# Side-chain changes in a minibinder against UPF0102 protein ED557_05105

The target is UPF0102 protein ED557_05105, from Balneolaceae.

Target sequence: MTETHRHIGNKAEDLACEFLLTKGWEILDRNYYSGHSEVDIIAKDDSFIVFLEVKMRSSTKFGSPLEHVTEAKVAHVFKAAETWVIENNAHDSPLRFDVISILKEENLPPLIEHIPDAFR

Starting binder sequence: MDKLKEFMEKLKGNKKAYSLFFLRFMRLSYEAKTREEVKAAFEEIAEYLDEENRERLRKDYKEAVKRRFGR

In silico complex, binder last:
Amino acid sequence: MTETHRHIGNKAEDLACEFLLTKGWEILDRNYYSGHSEVDIIAKDDSFIVFLEVKMRSSTKFGSPLEHVTEAKVAHVFKAAETWVIENNAHDSPLRFDVISILKEENLPPLIEHIPDAFR
Amino acid sequence: MDKLKEFMEKLKGNKKAYSLFFLRFMRLSYEAKTREEVKAAFEEIAEYLDEENRERLRKDYKEAVKRRFGR
């Protein structure tokens, strides 16, 4: 099994988690799987349980808007979120679904954009 | 799935448990193939909710129909 793809994904998630921690969030879980469904980061922001997708880009198009999470991915996130909420008895907590977009260009510091309430 | 239904029955009418029922509805709505199936999912989940949370879910139901079927 090659670790190269996982290492790249883990670096983006590391950057995202570091970003969230500087905002005072608590990281509850990472790379959570339920069947074929996954959530990159599960975190707590005050009373909210937040399910986050991390997107990493190596370049950007001028004027391009941030792409939304696809409907297929949204359905998978909801399935995984449902399982997580049951396993953790988190039914009393309000939920949110966010995106963290990371633009990492060679020899430049990463640009991190946090898009709260990005999909539902 | 039996575990989910047991959990939902325990939480029926619980004002604080909207998030679980919202997730279940949203999952059903994305799995639905027709507007009628989304409506059936709404009606099924609404039976677990008190009046206030039923109205919350109705807003999400209308948005789901609009997003999936254009109306």

Every structure and outcome here is a computed prediction, and none has been tested by experiment.

## Round 1: positions 22 and 27

The binder's second helix takes F to D at position 22 and R to Q at position 27. F22 rests against target F78 and R120, while R27 forms a salt bridge with target E82 beside the like-charged K79. The variant is predicted to bind about as well as the starting design, which remains the current lead. D22 pairs with target R120, and Q27 hydrogen-bonds to E82 without repelling K79. Gains and losses may cancel.

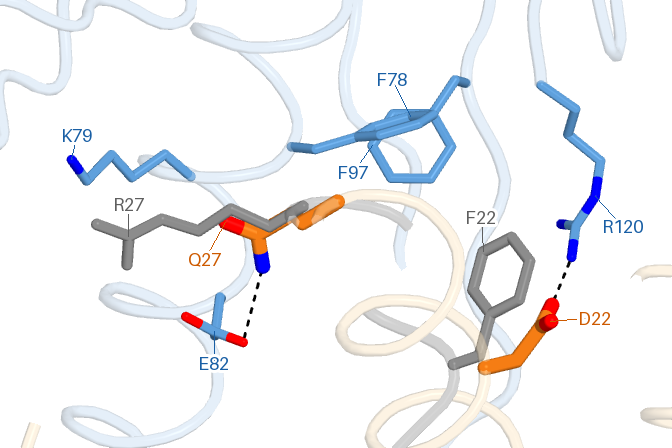
R27Q and F22D near target F78, K79, E82 and R120, with old side chains gray, new ones orange and target residues blue. Only one of the repeated predictions is pictured each time, with dashes for its possible hydrogen bonds; the discussion ignores those that don't recur across predictions.

## Round 2: positions 20 and 24

The changes are L to M at position 20, which contacts target I86, and R to K at position 24, which grazes target E82. Together they weaken predicted binding. M20 spreads across target E82, V85 and I86, but binder L4 loses E82 and L23 loses V85. The longer methionine may displace its neighbors' contacts.

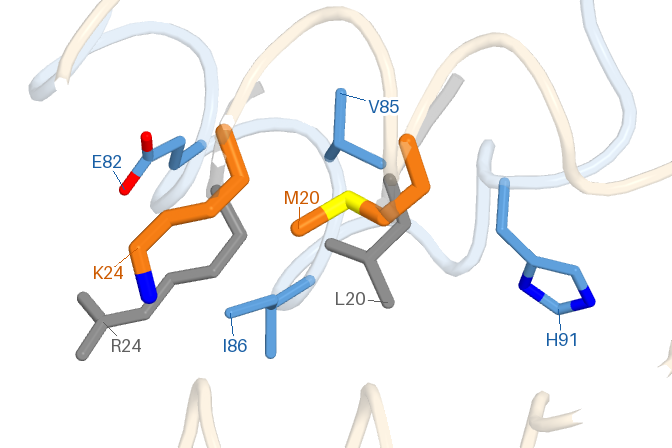
L20M and R24K near target E82, V85, I86 and H91.

## Round 3: positions 4 and 30

This round makes L to E at position 4 and Y to D at position 30. L4, in the first helix, touches target E82 and I86. Y30, in the second, covers target E71, V74, A75 and F78 and hydrogen-bonds to the R120 backbone. Predicted binding is far lower, and no reliable pose emerges. Both changes put negative charge near target glutamates while removing nonpolar surface, so either could be responsible.

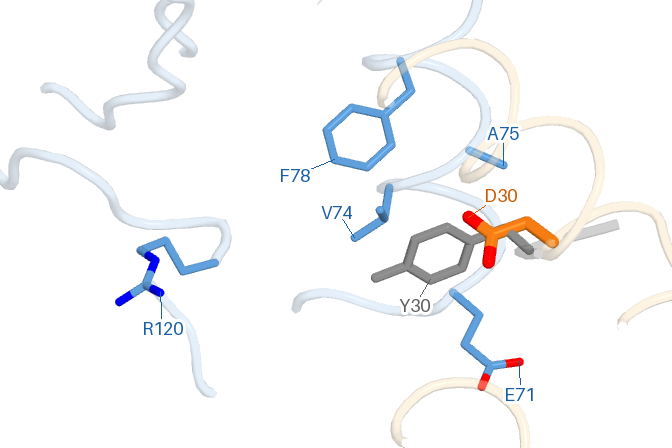
Y30D with target E71, V74, A75, F78 and R120.

## Round 4: positions 11 and 30

L to H at position 11 alters a contact with target H91, and Y to K at position 30 replaces the ring lying on the target helix. The predicted verdict is an impaired binder. H11 still meets H91, and K30 keeps V74, F78 and the backbone hydrogen bond but loses E71 and A75. A slender lysine probably covers this patch less well than a ring.

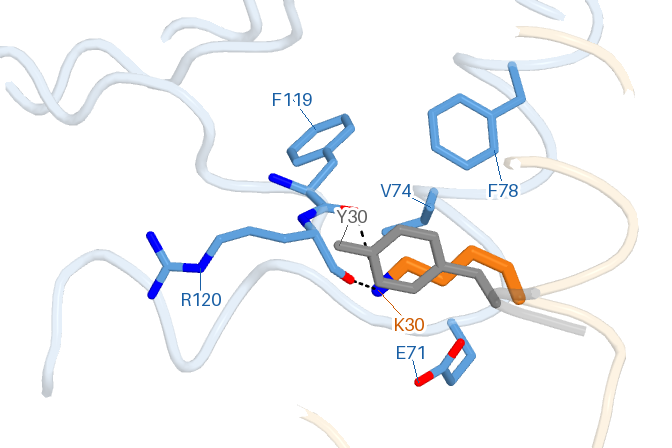
Y30K near target V74, F78 and R120, with the old binder laid onto the new pose.

## Round 5: positions 19 and 60

The changes are S to I at position 19 and D to Q at position 60. S19 hydrogen-bonds to the backbone of target S93 and touches L95, while D60, in the fourth helix, forms a salt bridge with target R120. Set against the current lead, the variant is a weaker binder in the prediction. I19 touches target H91 and L95 but has no hydroxyl, and Q60 makes no lasting contact. Either lost polar link could explain the decline.

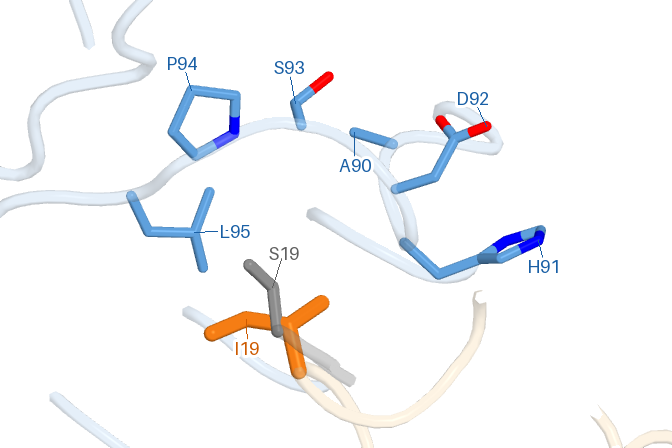
S19I beside target H91, S93 and L95.

## Round 6: positions 17 and 30

A to L at position 17 enlarges a loop residue touching target H91, and Y to I at position 30 replaces the ring on target V74 and F78. These changes make predicted binding much weaker, and the binder cannot be placed with confidence. Leucine may crowd the loop, or isoleucine may lack the tyrosine's reach and hydrogen bond.

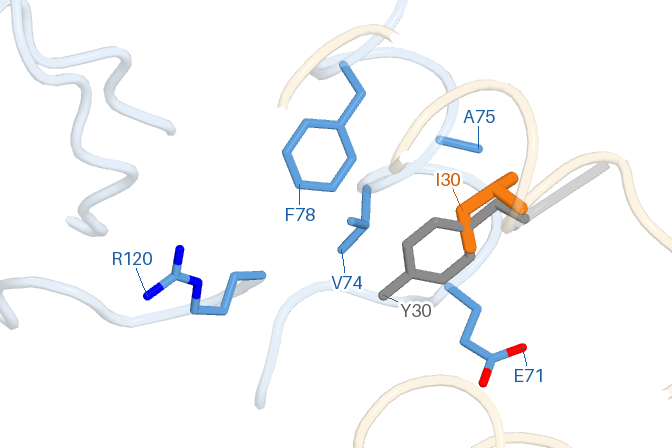
Y30I laid onto the earlier design's pose, near target V74, A75 and F78.

## Round 7: positions 23 and 63

The changes are L to V at position 23 and E to R at position 63. L23 sits among target F78, A81, E82, V85, L95 and F97, whereas E63 has no lasting target contact. Predicted binding is higher, and this variant becomes the current lead.

V23 gives up V85 and L95, and R63 lies near the like-charged target R120, so their own contacts do not explain the gain. Meanwhile binder R27 reaches target F78, and Y30 moves its hydrogen bond to the F119 backbone. The smaller valine may let the helix settle differently, though neither change is tested alone.

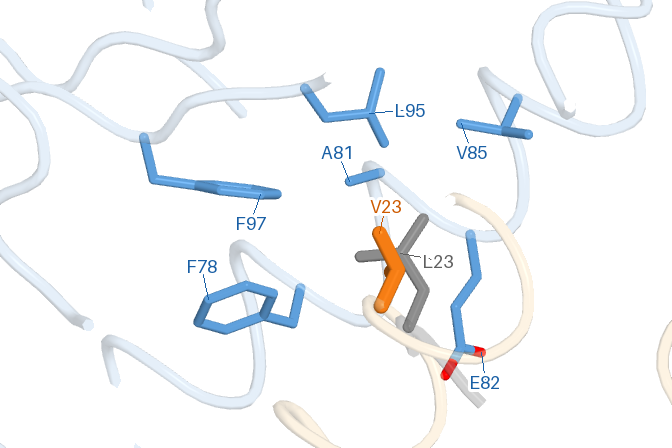
L23V among target F78, A81, E82, V85, L95 and F97.

## Round 8: positions 19 and 30

S to R at position 19 and Y to F at position 30 each remove a hydroxyl. The old residues hydrogen-bond to the target backbone at S93 and F119, respectively. The computed verdict is a severely impaired binder, with no dependable pose. Losing both links may unseat the helix, and arginine may also be too large for the serine's place.

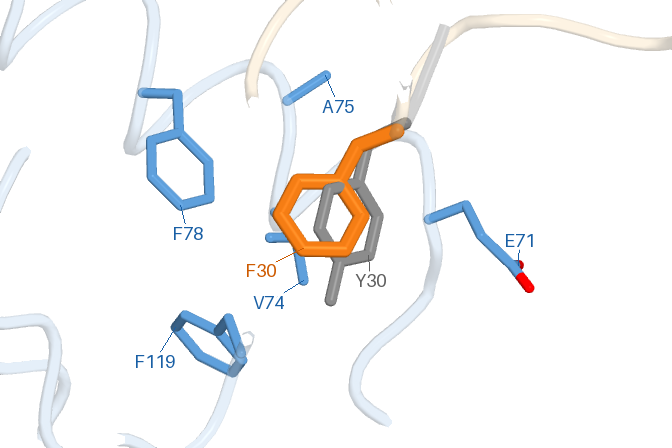
Y30F laid onto the earlier design's pose, near target F78 and F119.

## Round 9: positions 20 and 30

L to M at position 20 is paired with Y to H at position 30. L20 now only brushes target V85, I86 and H91, while Y30 spans the target from E71 to F119. The variant is predicted to bind more weakly than the current lead. H30 hydrogen-bonds to target E71 but loses F119, suggesting that its ring is too short. With M20 present, binder L4 again loses target E82.

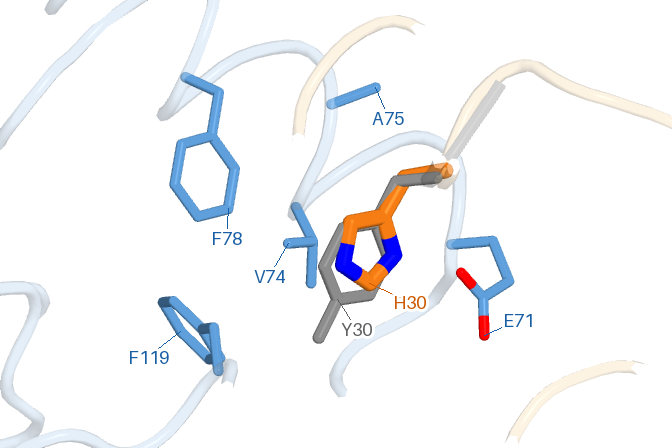
Y30H with target E71, V74, A75, F78 and F119.

## Round 10: positions 16 and 26

The changes are K to Y at position 16, a loop residue skimming target H91 and D92, and M to R at position 26, which lies on target F78. They make modelled binding far weaker. Y16 stays peripheral, while R26 keeps F78 but brings positive charge close to target R120. The pose shifts and binder F22 loses R120, plausibly through that repulsion.

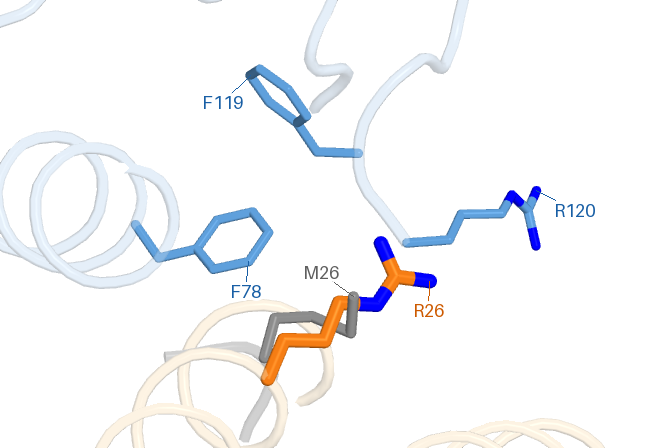
M26R near target F78, F119 and R120.

## Round 11: positions 20 and 67

This round makes L to F at position 20 and R to F at position 67. Both old contacts are light, L20 near target I86 and R67 near target F119 and R120. Predicted binding falls sharply. F20 presses on target V85 and I86, and F67 hardly reaches R120. Binder L4, A17 and F22 each lose a contact, so the new rings may disturb the wider fit.

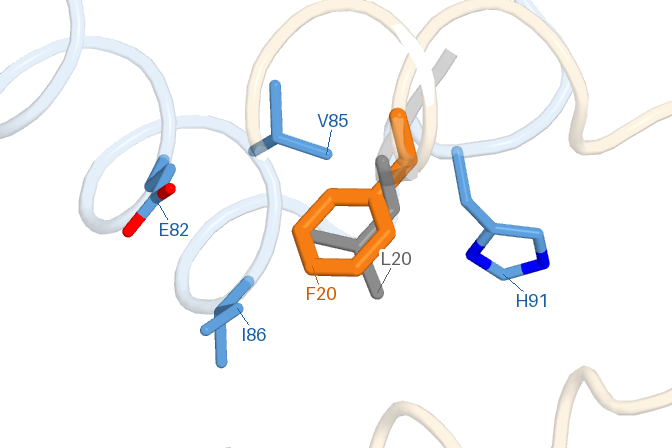
L20F beside target E82, V85, I86 and H91.

## Round 12: positions 26 and 31

M to F at position 26 alters the contact with target F78, and E to D at position 31 shortens a residue grazing target A75. The prediction is a greatly impaired binder. D31 remains marginal. F26 adds target R120, but binder F22 loses it and V23 loses target A81. A rigid ring may fit here less easily than flexible methionine.

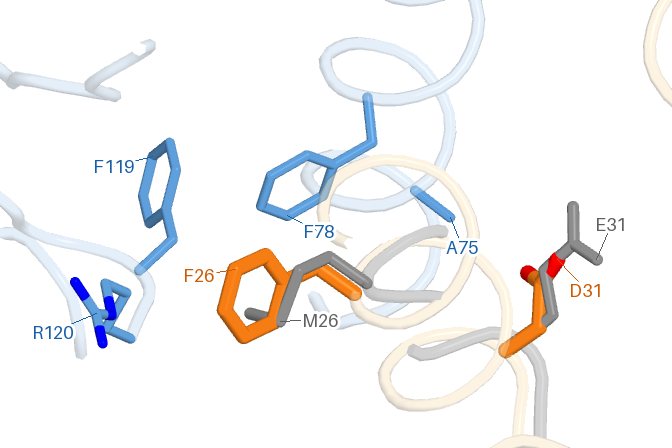
M26F and E31D near target A75, F78, F119 and R120.

## Round 13: positions 17 and 27

The changes are A to I at position 17, next to target H91, and R to Y at position 27, which lies along target F78 and K79 and pairs with E82. Against the current lead, this is a weaker predicted binder. I17 keeps H91, but Y27 loses both F78 and E82. Glutamine kept a bond to E82 in round 1, so a polar link may matter more than charge itself.

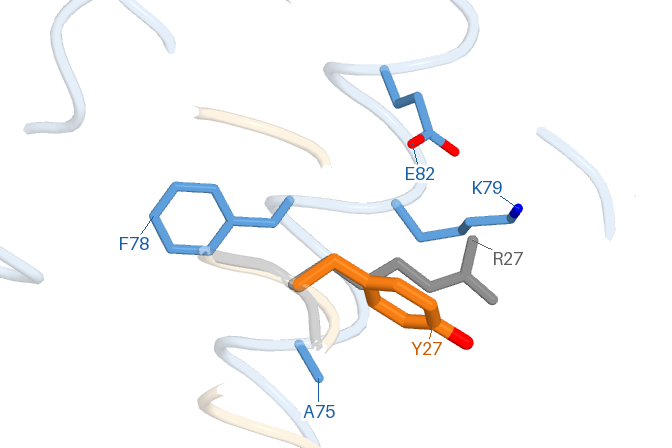
R27Y with target A75, F78, K79 and E82.

## Round 14: positions 16 and 67

K to E at position 16 reverses a charge at the edge of target H91 and D92, and R to V at position 67 removes one near target R120. The pair weakens computed binding. Both new residues make only glancing contact, and binder V23 loses target F97. Repulsion between E16 and target D92 is possible, but the contacts give no clear explanation.

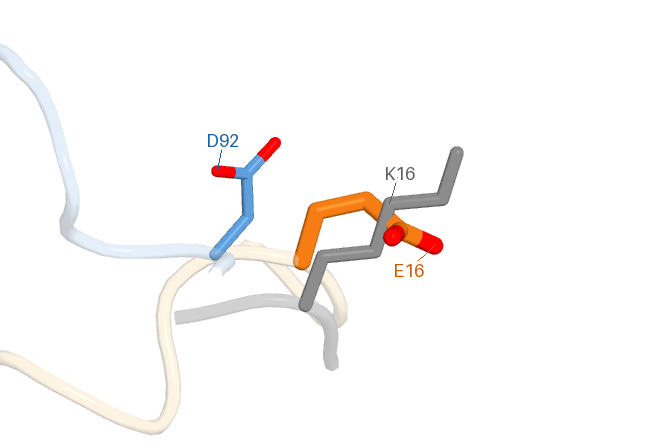
K16E near target D92.

## Round 15: positions 22 and 30

The changes are F to M at position 22, against target R120, and Y to F at position 30, which bonds to the target F119 backbone. Predicted binding is lower. M22 keeps R120, and F30 keeps E71, V74, A75 and F78, but the contact and hydrogen bond with F119 disappear. This points to the tyrosine's hydroxyl, although M22 may contribute.

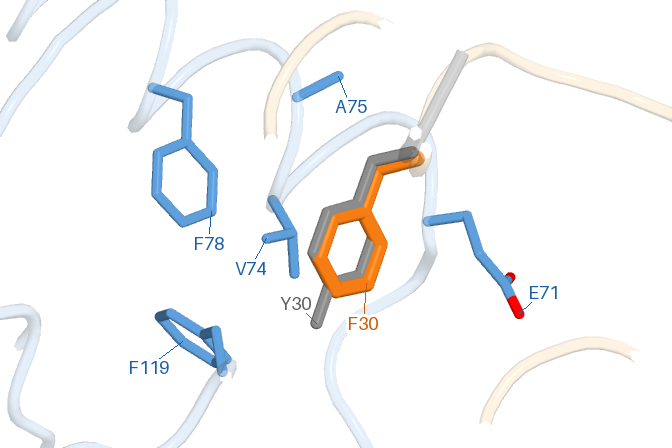
Y30F with target E71, V74, A75, F78 and F119.

## Round 16: positions 30 and 67

Y to N at position 30 shrinks the residue spanning target E71 to F119, and R to Q at position 67 neutralizes one bordering target R120. The modelled verdict is a much poorer binder. N30 keeps only A75 and F78, Q67 remains marginal, and binder V23 loses target F78 and F97. Thinner packing around F78 is a likely cause.

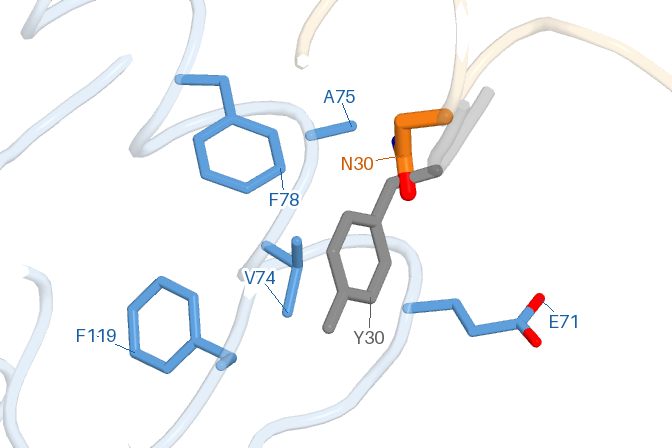
Y30N with target E71, V74, A75, F78 and F119.

## Round 17: positions 18 and 60

The changes are Y to H at position 18, which brushes target H91, and D to Y at position 60, the salt-bridge partner of target R120. The variant is expected to bind less well than the current lead. H18 has no lasting contact, Y60 only grazes R120, and binder F22 loses R120 too. The broken charge pair probably contributes.

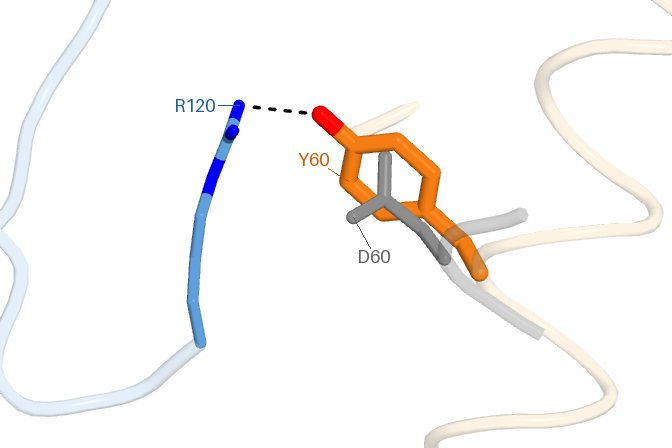
D60Y near target R120.

## Round 18: positions 4 and 11

The first helix takes L to T at position 4, against target E82 and I86, and L to F at position 11, against target H91. These changes strengthen predicted binding, and the variant becomes the current lead. T4 keeps I86 and hydrogen-bonds to E82, a link leucine cannot make. F11 offers H91 an aromatic face, and binder S19 gains a backbone hydrogen bond with H91. That bond also appears in rounds 14 and 16, so it is not enough alone, and either change may supply the benefit.

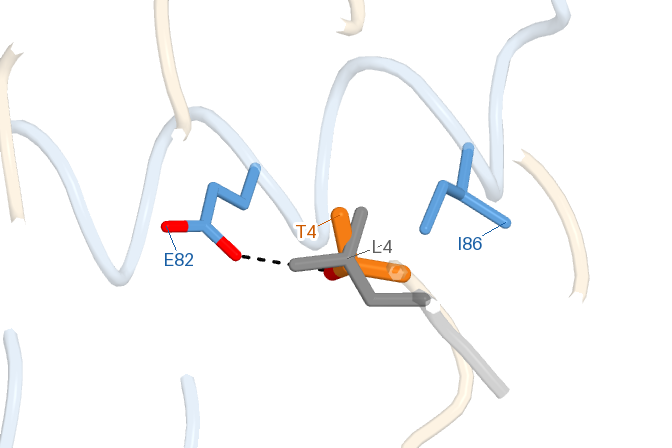
L4T beside target E82 and I86.

## Round 19: positions 20 and 60

The changes are L to F at position 20, on target I86, and D to E at position 60, paired with target R120. Predicted binding is lower. E60 preserves the salt bridge and F20 touches target E82, V85, I86 and H91, but binder T4 loses its hydrogen bond to E82 and R27 its packing there. As in the other variants at position 20, a larger residue seems to compete with its neighbors.

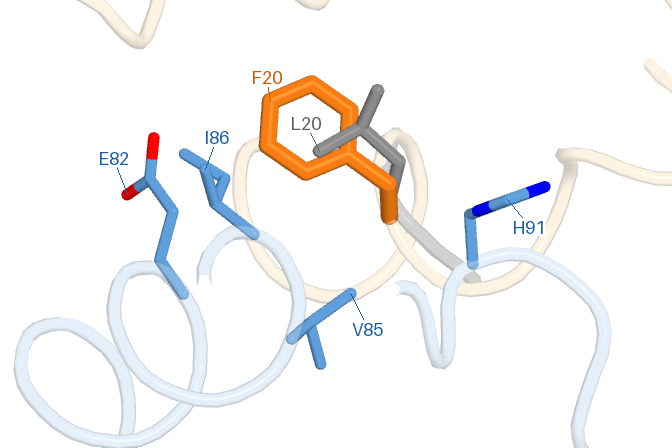
L20F with target E82, V85, I86 and H91.

## What the target favors

The best design comes from round 18 and is predicted to bind far better than the start, with a confidently modelled interface. It carries L to V at position 23, E to R at position 63, L to T at position 4 and L to F at position 11.

Final binder sequence: MDKTKEFMEKFKGNKKAYSLFFVRFMRLSYEAKTREEVKAAFEEIAEYLDEENRERLRKDYKRAVKRRFGR

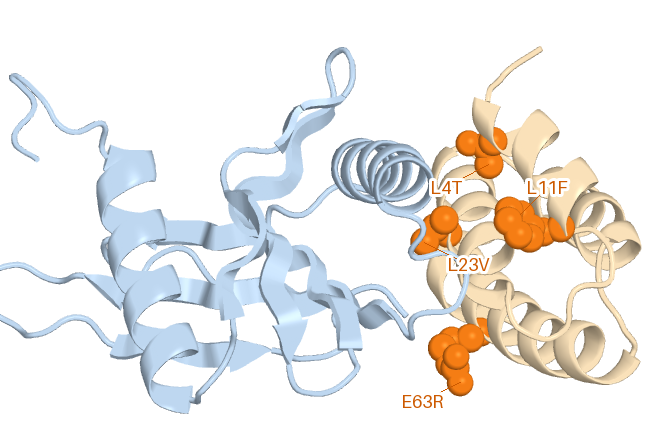
The final complex, with the target pale blue, the binder pale orange and side chains that differ from the start as orange spheres.

The predictions favor a binder whose second helix covers the nonpolar surface around target F78, with compact V23, flexible M26 and, above all, Y30. Tyrosine supplies both a broad ring and a hydrogen bond to the target backbone, and every variant replacing it fares worse. Around this center, they favor polar partners for target E82 at binder positions 4 and 27, a small hydrogen-bonding serine at 19, and aspartate at 60 for target R120. Near target I86 and H91, the preferred set is L20, a small A17 and an aromatic F11.

The predictions discourage larger residues at binder positions 17, 19 and 20, a positive charge or a ring at 26, and replacement of R67. Because the changes come in pairs, each individual preference is an inference. Across them, extra contact from one side chain tends not to pay when its neighbors lose their own.